User: My target is a thiol:disulfide interchange protein from Thiomicrospira: MQTKLTRRQAVRLTGAGLLSGLAFSQPALAKLNPGIDYREVREIQSIAPHSKQVTEVFFYGCPHCYNLQNSLYEWLATKPTSVHFERMPAVLNNQSWIFMARVYYAAEDLGIIEQSNRSFFDALHRDRLPLSNLGNIAEFHSEFGVTTDQFVQSFNSFKVDQAVRRAQRRTQAYGIEGVPSLIVNGRYLTDLTLSGGHQPLWQNVNNLLNLEA

The starting design is a 66-residue minibinder: QETEEEVFQKMYKEFDKDFKEFKKEKGLPENFTPDEEFQKIFDEYAKKWLEENYGKDSEFYKAFLE

Co-folded model of the target and the binder:
């Protein structure tokens, strides 16, 4: 045998110490496997000193992003208040992604994003409303205390254009290849594939928040 | 003395005002759904506007090009 066992191992133990070594040598490292459970972003992004941050990178048109929302809101309800959460629409070089990023940032600019975000996901994916043109999208958002003219003006504003450009640069800097992705402390990336499902995803996020930056 | 946020908000308002006049001058619609062609027009105008009003060394111009 031999095992070709790449034995990791690598470690050798005396007869009596063998079982002890097996019992104690691995416990903490087994929770996070670099390159398997997470990876580093392409270009580390600065965060506030001594802070912790989670960024949801998403696209409104993505069914997997919609399916993440339930477990995301469960995680948000239990995260420490010291952990900052933000959302960033991904801008992968496509006009549809640019358009939907403008929708997000217009709602953010108008101060309604916390009320509108989940409902807009529902409208697109559950209710299948025809929300691919600006007029219908502005009418949807008017249910949250803004006029359709206010939404259109924000959507077309320089402030929202700048926000979309920053999202495009961050999409590239993180090395985003698919959505949804979770960025931890501007440095670590995990997603449903790397983590292996919704529950392991949030466990990995919590573990990554505790890694030294 | 203005905060950085107040300075950016003032610049955004000045731009949106001037771009509204530019659209009127060129016969472009006031309300629109941006497309690739309109985005090119917007980008060219914004780059020139920032250069003329704040200069190529300004944080606004550099941020726009990043």
């Amino acid at each position: 045998m031999q095992t070709k066992l790449t034995r990791r191992q690598a470690v050798r133990l005396t007869g009596a110490g063998l079982l002890s070594g097996l019992a104690f040598s691995q416990p903490a490292l087994a929770k996070l496997n670099p390159g398997i459970d997470y990876r580093e972003v392409r270009e580390i992004q600065s965060i506030a000193p001594h802070s912790k941050q989670v960024t949801e990178v998403f696209f409104y048109g993505c069914p997997h992003c919609y399916n993440l929302q339930n477990s995301l809101y469960e995680w948000l309800a239990t995260k420490p208040t010291s952990v900052h959460f933000e959302r960033m629409p991904a801008v992968l070089n496509n006009q549809s992604w640019i358009f939907m990023a403008r929708v997000y940032y217009a709602a953010e600019d108008l101060g309604i994003i916390e009320q509108s975000n989940r409902s807009f996901f529902d409208a697109l994916h559950r209710d299948r409303l025809p929300l691919s043109n600006l007029g219908n999208i502005a009418e949807f958002h008017s249910e949250f205390g803004v006029t359709t003219d206010q939404f259109v003006q924000s959507f077309n504003s320089f402030k929202v254009d700048q926000a979309v450009r920053r999202a495009q640069r961050r999409t590239q800097a993180y090395g985003i290849e698919g959505v949804p992705s979770l960025i931890v402390n501007g440095r670590y990336l995990t997603d449903l594939t790397l983590s292996g499902g919704h529950q392991p995803l949030w466990q990995n996020v919590n573990n990554l928040l505790n890694l030294e930056a | 003395q203005e905060t950085e946020e107040e300075v950016f908000q003032k610049m955004y308002k000045e731009f949106d005002k001037d771009f509204k006049e530019f659209k009127k001058e060129k016969g472009l619609p006031e309300n629109f759904t941006p497309d690739e062609e309109f985005q090119k027009i917007f980008d060219e105008y914004a780059k020139k506007w920032l250069e003329e009003n704040y200069g190529k060394d300004s944080e606004f111009y550099k941020a726009f090009l990043e």

How does it sit on the target?

Advisor: All structures and effects here are model-based predictions, untested by experiment. The binder's three helices gather around target Phe158, touching it with Met11, Tyr12, Phe15, Phe42, Leu50 and Phe64, while binder Asp16 hydrogen-bonds to its backbone. Binder Gln39 hydrogen-bonds to target Asp161, and binder Asp43 forms a salt bridge with target Arg165. The binder loop from Asn31 to Pro34 lies along target Phe99, Val152, Phe155 and Asn156.

User: In the model, does F8E tighten or loosen the complex?

Advisor: It tightens the modelled complex, so this mutant becomes the running best. Binder position 8, in the first helix, makes no lasting target contact as either phenylalanine or glutamate. Binder Pro34 gains packing against target Arg102, but the contacts offer no direct explanation for the improvement.

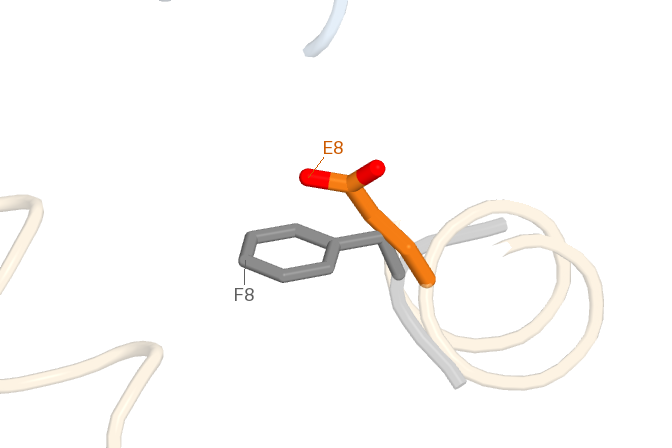
F8E is shown with the old side chain gray and the new one orange; target residues, blue in close-ups, are too distant to appear. Each close-up shows one of several predicted models, with close polar atoms joined by dashes; the text counts only contacts that most of the models share.

User: Does the binder bind better with Q39F?

Advisor: No, predicted binding is far worse. In the binder's second helix, position 39 trades its hydrogen bond to target Asp161 for packing against target Ile98, and binder Phe32 loses its backbone hydrogen bond to target Asn156. The new hydrophobic contact apparently cannot repay those polar losses.

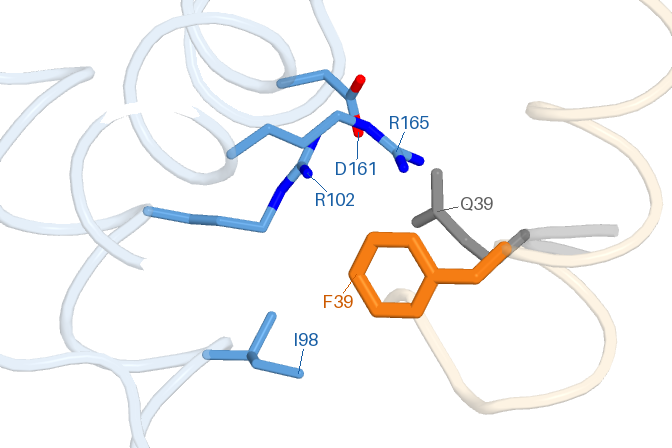
Q39F is shown with target Ile98, Arg102, Asp161 and Arg165.

User: Does binding survive Q39V intact?

Advisor: No, it is predicted to weaken. Valine gives up the hydrogen bond to target Asp161 and finds no stable partner. With both a large and a small nonpolar replacement faring worse, glutamine's reach and polar tip seem to matter.

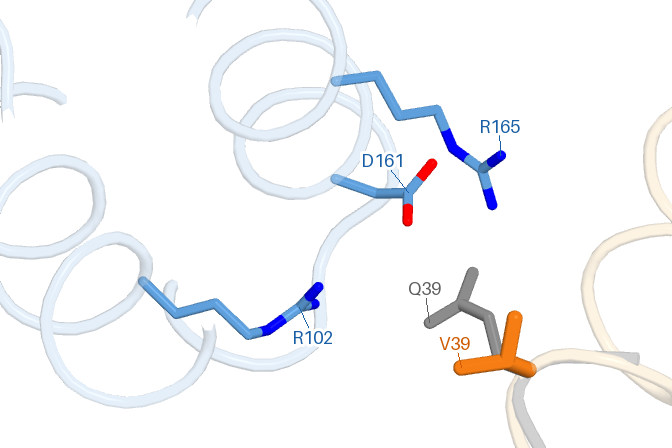
Q39V is shown with target Arg102, Asp161 and Arg165.

User: What happens to binding if I introduce M11N+Y12I?

Advisor: Predicted binding decreases sharply. In the running best, both first-helix residues rest against target Phe158, and binder Tyr12 also meets target Lys159. The mutant cannot be placed reliably, so its contacts are unknown. Poorer cover for Phe158 is a plausible cause, but neither mutation can be singled out.

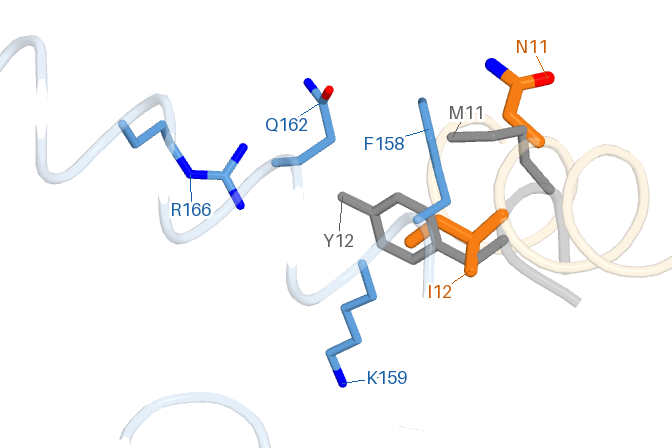
M11N+Y12I is shown with target Phe158, Lys159, Gln162 and Arg166.

User: Is F32L+F64I good or bad news for binding?

Advisor: It is very bad news in the prediction. Binder Leu32 keeps the backbone hydrogen bond to target Asn156. In the third helix, binder Ile64 still touches target Phe158 but loses phenylalanine's packing against target Arg165. Two aromatic rings disappear together, and either loss could contribute.

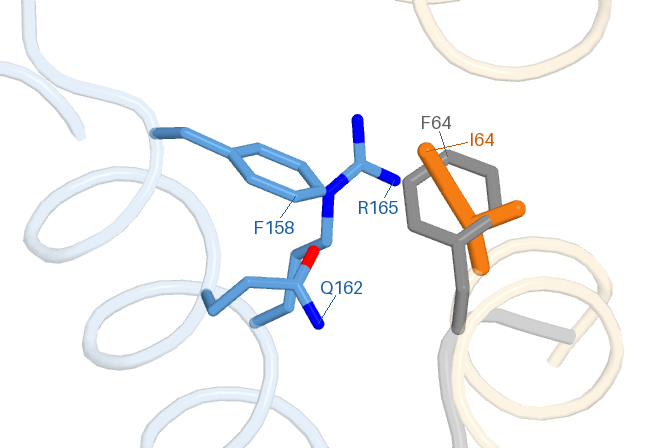
F64I is shown with target Phe158, Gln162 and Arg165.

User: Does F32Y+E66R tighten or loosen the complex?

Advisor: It tightens the computed complex, and both mutations join F8E in the running best. Binder Tyr32 retains the backbone hydrogen bond to target Asn156 and now packs against that residue too. At the binder's tail, Glu66 rests on target Arg169, whereas Arg66 only grazes it. The added loop packing is a tempting explanation, though this pair does not isolate it.

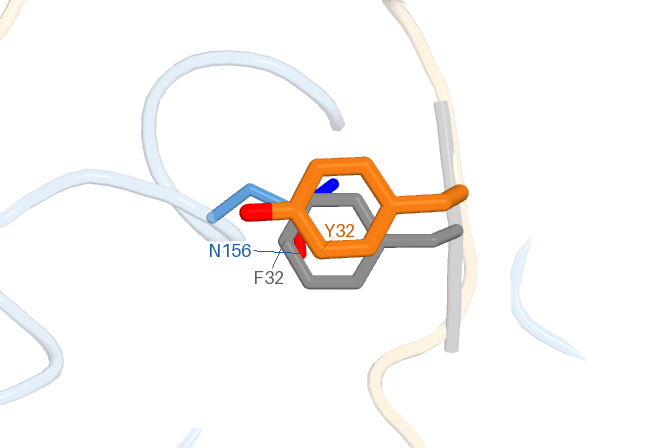
F32Y is shown with target Asn156.

User: Is binding better with N31W+Y32R?

Advisor: No, it is predicted to be worse. Binder Trp31 keeps the contact with target Val152 and adds target Leu134. However, Arg32 loses tyrosine's packing and backbone hydrogen bond with target Asn156, and binder Gln39 loses a hydrogen bond it makes to target Arg102 in the running best. The extra bulk may not compensate for a less securely held loop.

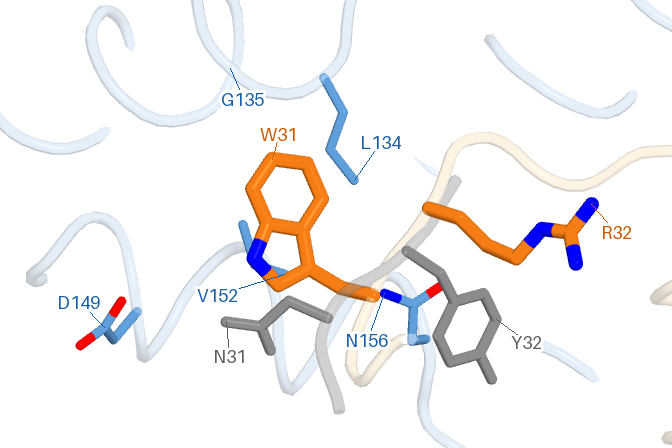
N31W+Y32R is shown with target Leu134, Gly135, Asp149, Val152 and Asn156.

User: Does binding come through Q39L+F42D intact?

Advisor: No, it weakens greatly in the model, which finds no dependable placement for this mutant. In the running best, binder Gln39 hydrogen-bonds to target Arg102 and Asp161, and binder Phe42 lies against target Phe158 and Asp161. Leucine's side chain cannot make those bonds, and aspartate could repel Asp161, but both explanations are inferences.

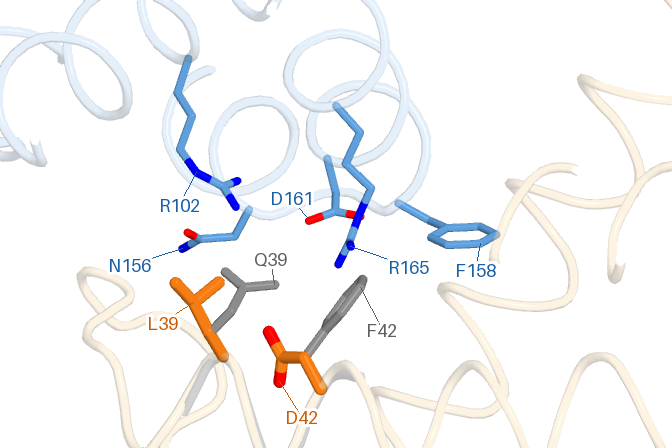
Q39L+F42D is laid onto the earlier design's pose, with target Arg102, Asn156, Phe158, Asp161 and Arg165.

User: Suppose I introduce L50V. What happens to binding?

Advisor: Computed binding falls steeply. This second-helix position touches target Phe158 with either side chain, while binder Thr33 loses its contact with target Phe99. The shorter, beta-branched valine may fit the ring less well or support the helix poorly, shifting the binder. The contacts alone hardly explain so large a drop.

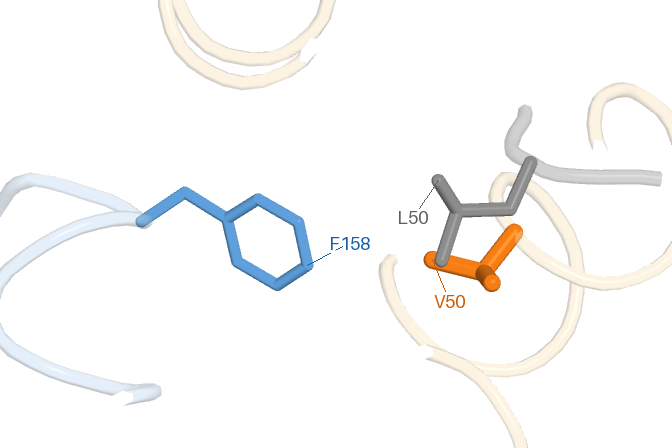
L50V is shown with target Phe158.

User: Is F42K good or bad news for binding?

Advisor: It is good news for predicted binding, and F42K joins the running best. Binder Lys42 gives up phenylalanine's contact with target Phe158 but still packs against target Asp161, adding a salt bridge to it and a hydrogen bond to the backbone of target Asn156.

Binder Gln39 loses its bond to Asp161, binder Asp43 no longer sits close to that like charge, and binder Phe64 gains a backbone hydrogen bond to target Arg165. A positive partner seems to suit Asp161 better than an aromatic ring does.

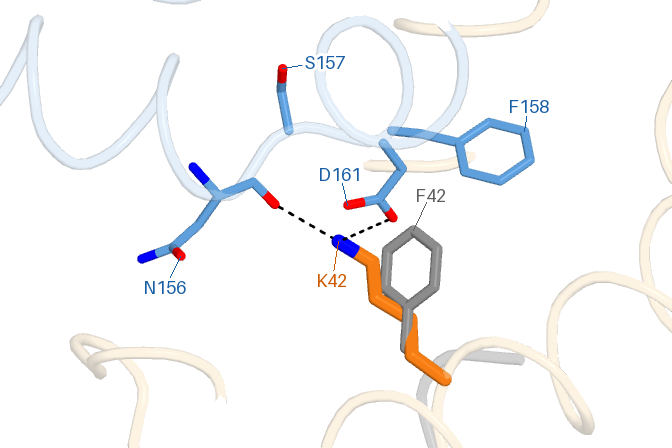
F42K is shown with target Asn156, Ser157, Phe158 and Asp161.

User: Does F64N tighten or loosen the complex?

Advisor: Neither; modelled binding is about the same, so Phe64 stays. Asparagine replaces packing against target Phe158, Gln162 and Arg165 with a hydrogen bond to Gln162, and keeps the backbone bond to Arg165. The new polar contact may offset the lost packing.

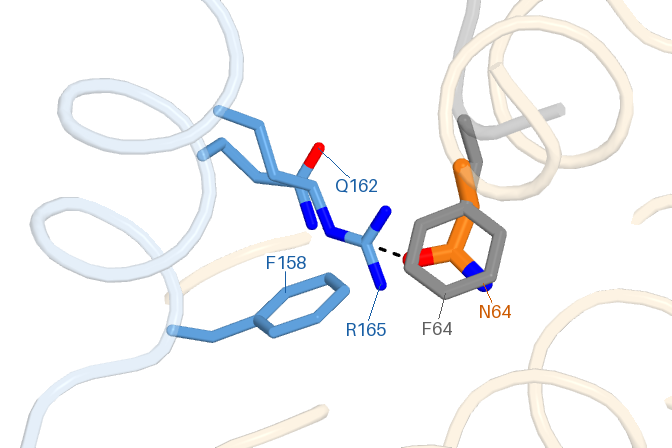
F64N is shown with target Phe158, Gln162 and Arg165.

User: Does the binder bind better with Y12D+A46V?

Advisor: No, it is expected to bind far worse. In the running best, binder Tyr12 spans target Phe158, Lys159 and Gln162, and binder Ala46, in the second helix, touches Phe158. The mutant has no trustworthy bound arrangement. Aspartate may be too small and charged for this surface, and valine may crowd it, but their effects cannot be separated.

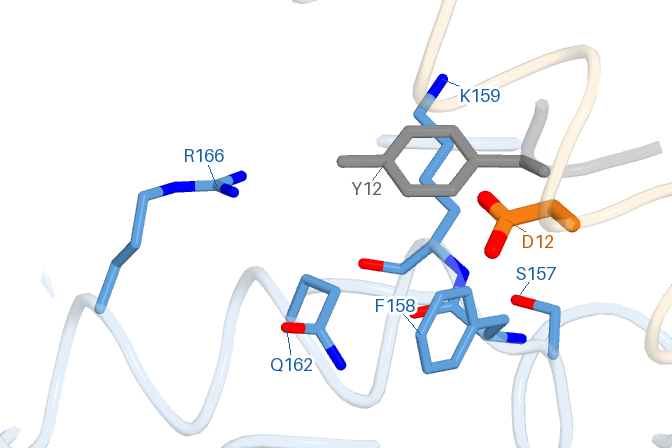
Y12D is laid onto the earlier design's pose, with target Ser157, Phe158, Lys159, Gln162 and Arg166.

User: Does binding survive R66L intact?

Advisor: Yes, predicted binding is essentially unchanged, and the running best keeps Arg66. Leucine packs against target Arg169, which arginine only brushes, so contact at the binder's tail appears to count for little.

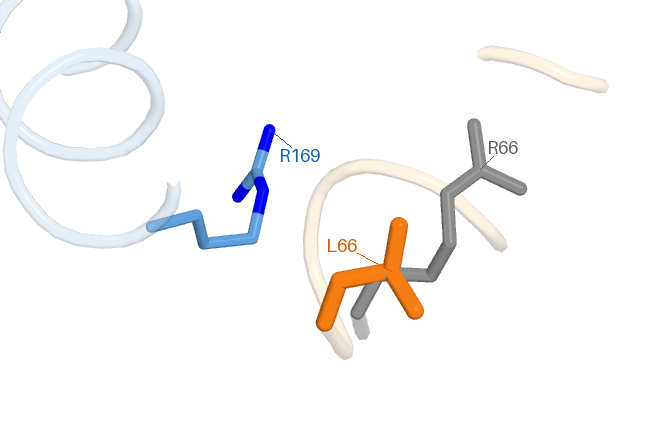
R66L is shown with target Arg169.

User: If I introduce Y12R, what happens to binding?

Advisor: Binding decreases in the model. Binder Arg12 hydrogen-bonds to target Gln162 and still touches target Lys159, but it loses target Phe158 and puts a positive charge beside that lysine. Binder Pro34 and Gln39 lose contacts too. Lost aromatic packing and charge repulsion probably outweigh the new bond.

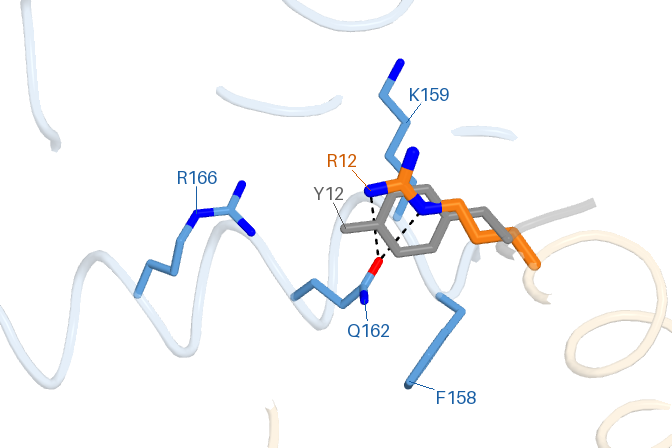
Y12R is shown with target Phe158, Lys159, Gln162 and Arg166.

User: Would Q39I+K42R be good or bad news?

Advisor: It is very bad news for computed binding. Binder Ile39 loses the hydrogen bond to target Arg102. Binder Arg42 keeps the bond to target Asn156's backbone, but loses the salt bridge to target Asp161 and lies near the positive Arg102. Binder Tyr32 also loses its bonds to Asn156, and binder Leu50 leaves target Phe158. Positive charge at position 42 may need precise placement, although Q39I could also account for the decline.

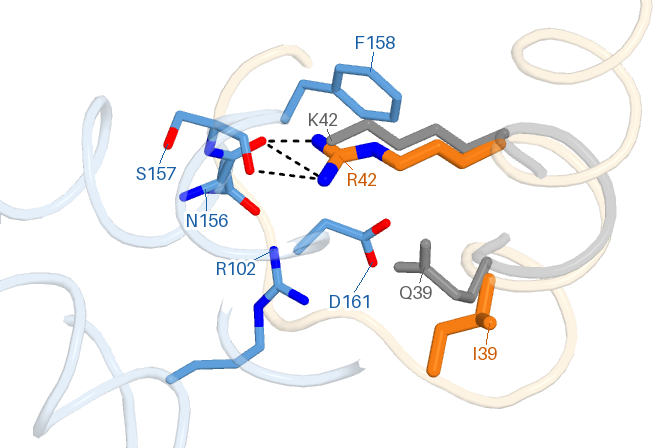
Q39I+K42R is shown with target Arg102, Asn156, Ser157, Phe158 and Asp161.

User: Does E36G+L50Y tighten or loosen the complex?

Advisor: It loosens the modelled complex greatly. Binder Glu36 only skims target Gln95, and glycine has no lasting contact. Binder Tyr50 still meets target Phe158, but the loop's contacts rearrange: binder Asn31 gains a hydrogen bond to target Asn156, while binder Tyr32 and Thr33 lose packing against target Asn156 and Phe99, respectively. Tyrosine's bulk may displace the binder, or glycine may destabilize the second helix.

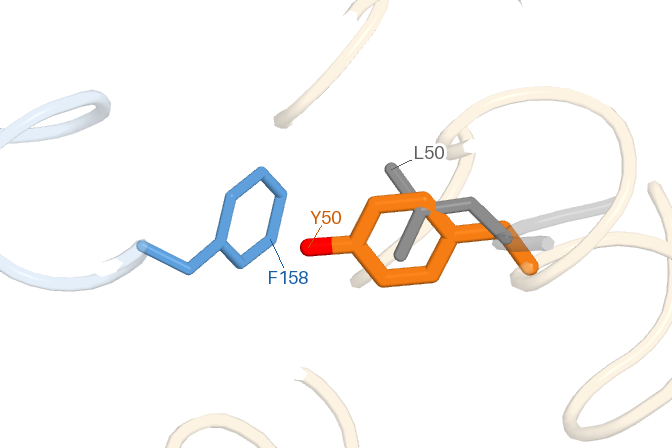
L50Y is shown with target Phe158.

User: Is binding better with Y32L+Q39E?

Advisor: No, it is predicted to be worse. Binder Tyr32 packs against and hydrogen-bonds with target Asn156, which Leu32 scarcely reaches. Binder Glu39 loses glutamine's bond to target Arg102 and forms no salt bridge despite its complementary charge. Either loss could contribute.

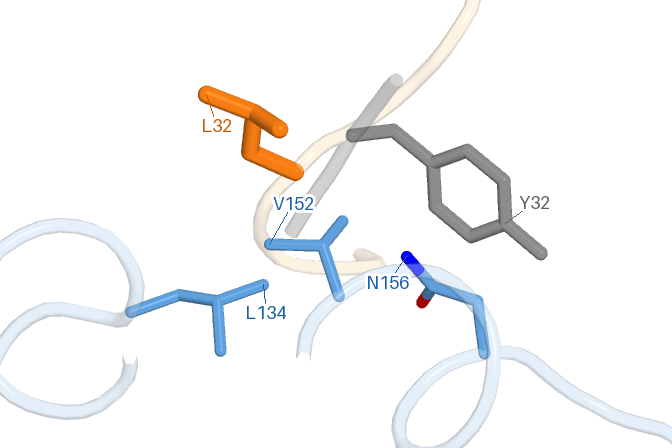
Y32L is shown with target Leu134, Val152 and Asn156.

User: Which design is best overall?

Advisor: The design carrying F8E+F32Y+F42K+E66R, which is predicted to bind far better than the start: QETEEEVEQKMYKEFDKDFKEFKKEKGLPENYTPDEEFQKIKDEYAKKWLEENYGKDSEFYKAFLR

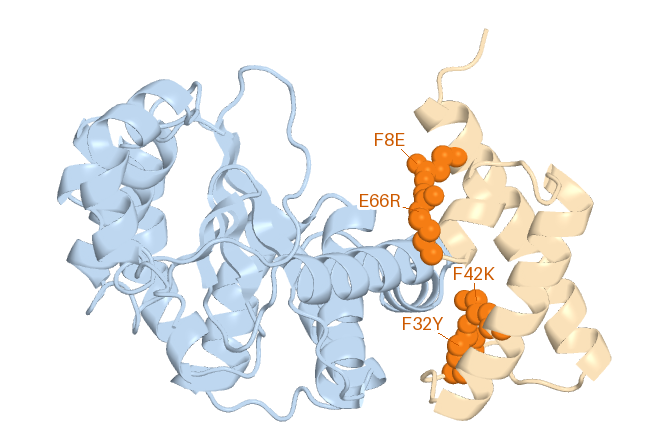
The final complex shows the target in pale blue and the binder in pale orange, with the side chains of F8E+F32Y+F42K+E66R as orange spheres.

User: What does this target want from a binder?

Advisor: The predictions favor a close-fitting hydrophobic pocket for target Phe158, built from binder Met11, Tyr12, Phe15, Ala46 and Leu50, with Asp16 bonding to the target backbone. Binder Phe64 also lines it, though asparagine is tolerated there.

Beside the pocket, they favor well-placed polar side chains: binder Lys42 for target Asp161, binder Gln39 for target Arg102, and binder Asp43, never varied, for target Arg165. Binder Tyr32 holds the loop against target Asn156, although its benefit appears only alongside E66R. Binder position 66 accepts arginine or leucine, and Glu8 helps without steady target contact.

They argue against nonpolar replacements at binder position 39, arginine at 12 and valine at 50. With less certainty, because the evidence comes from paired mutations, they also disfavor losing the aromatic ring at 32, isoleucine or aspartate at 12, aspartate or arginine at 42, and tyrosine at 50.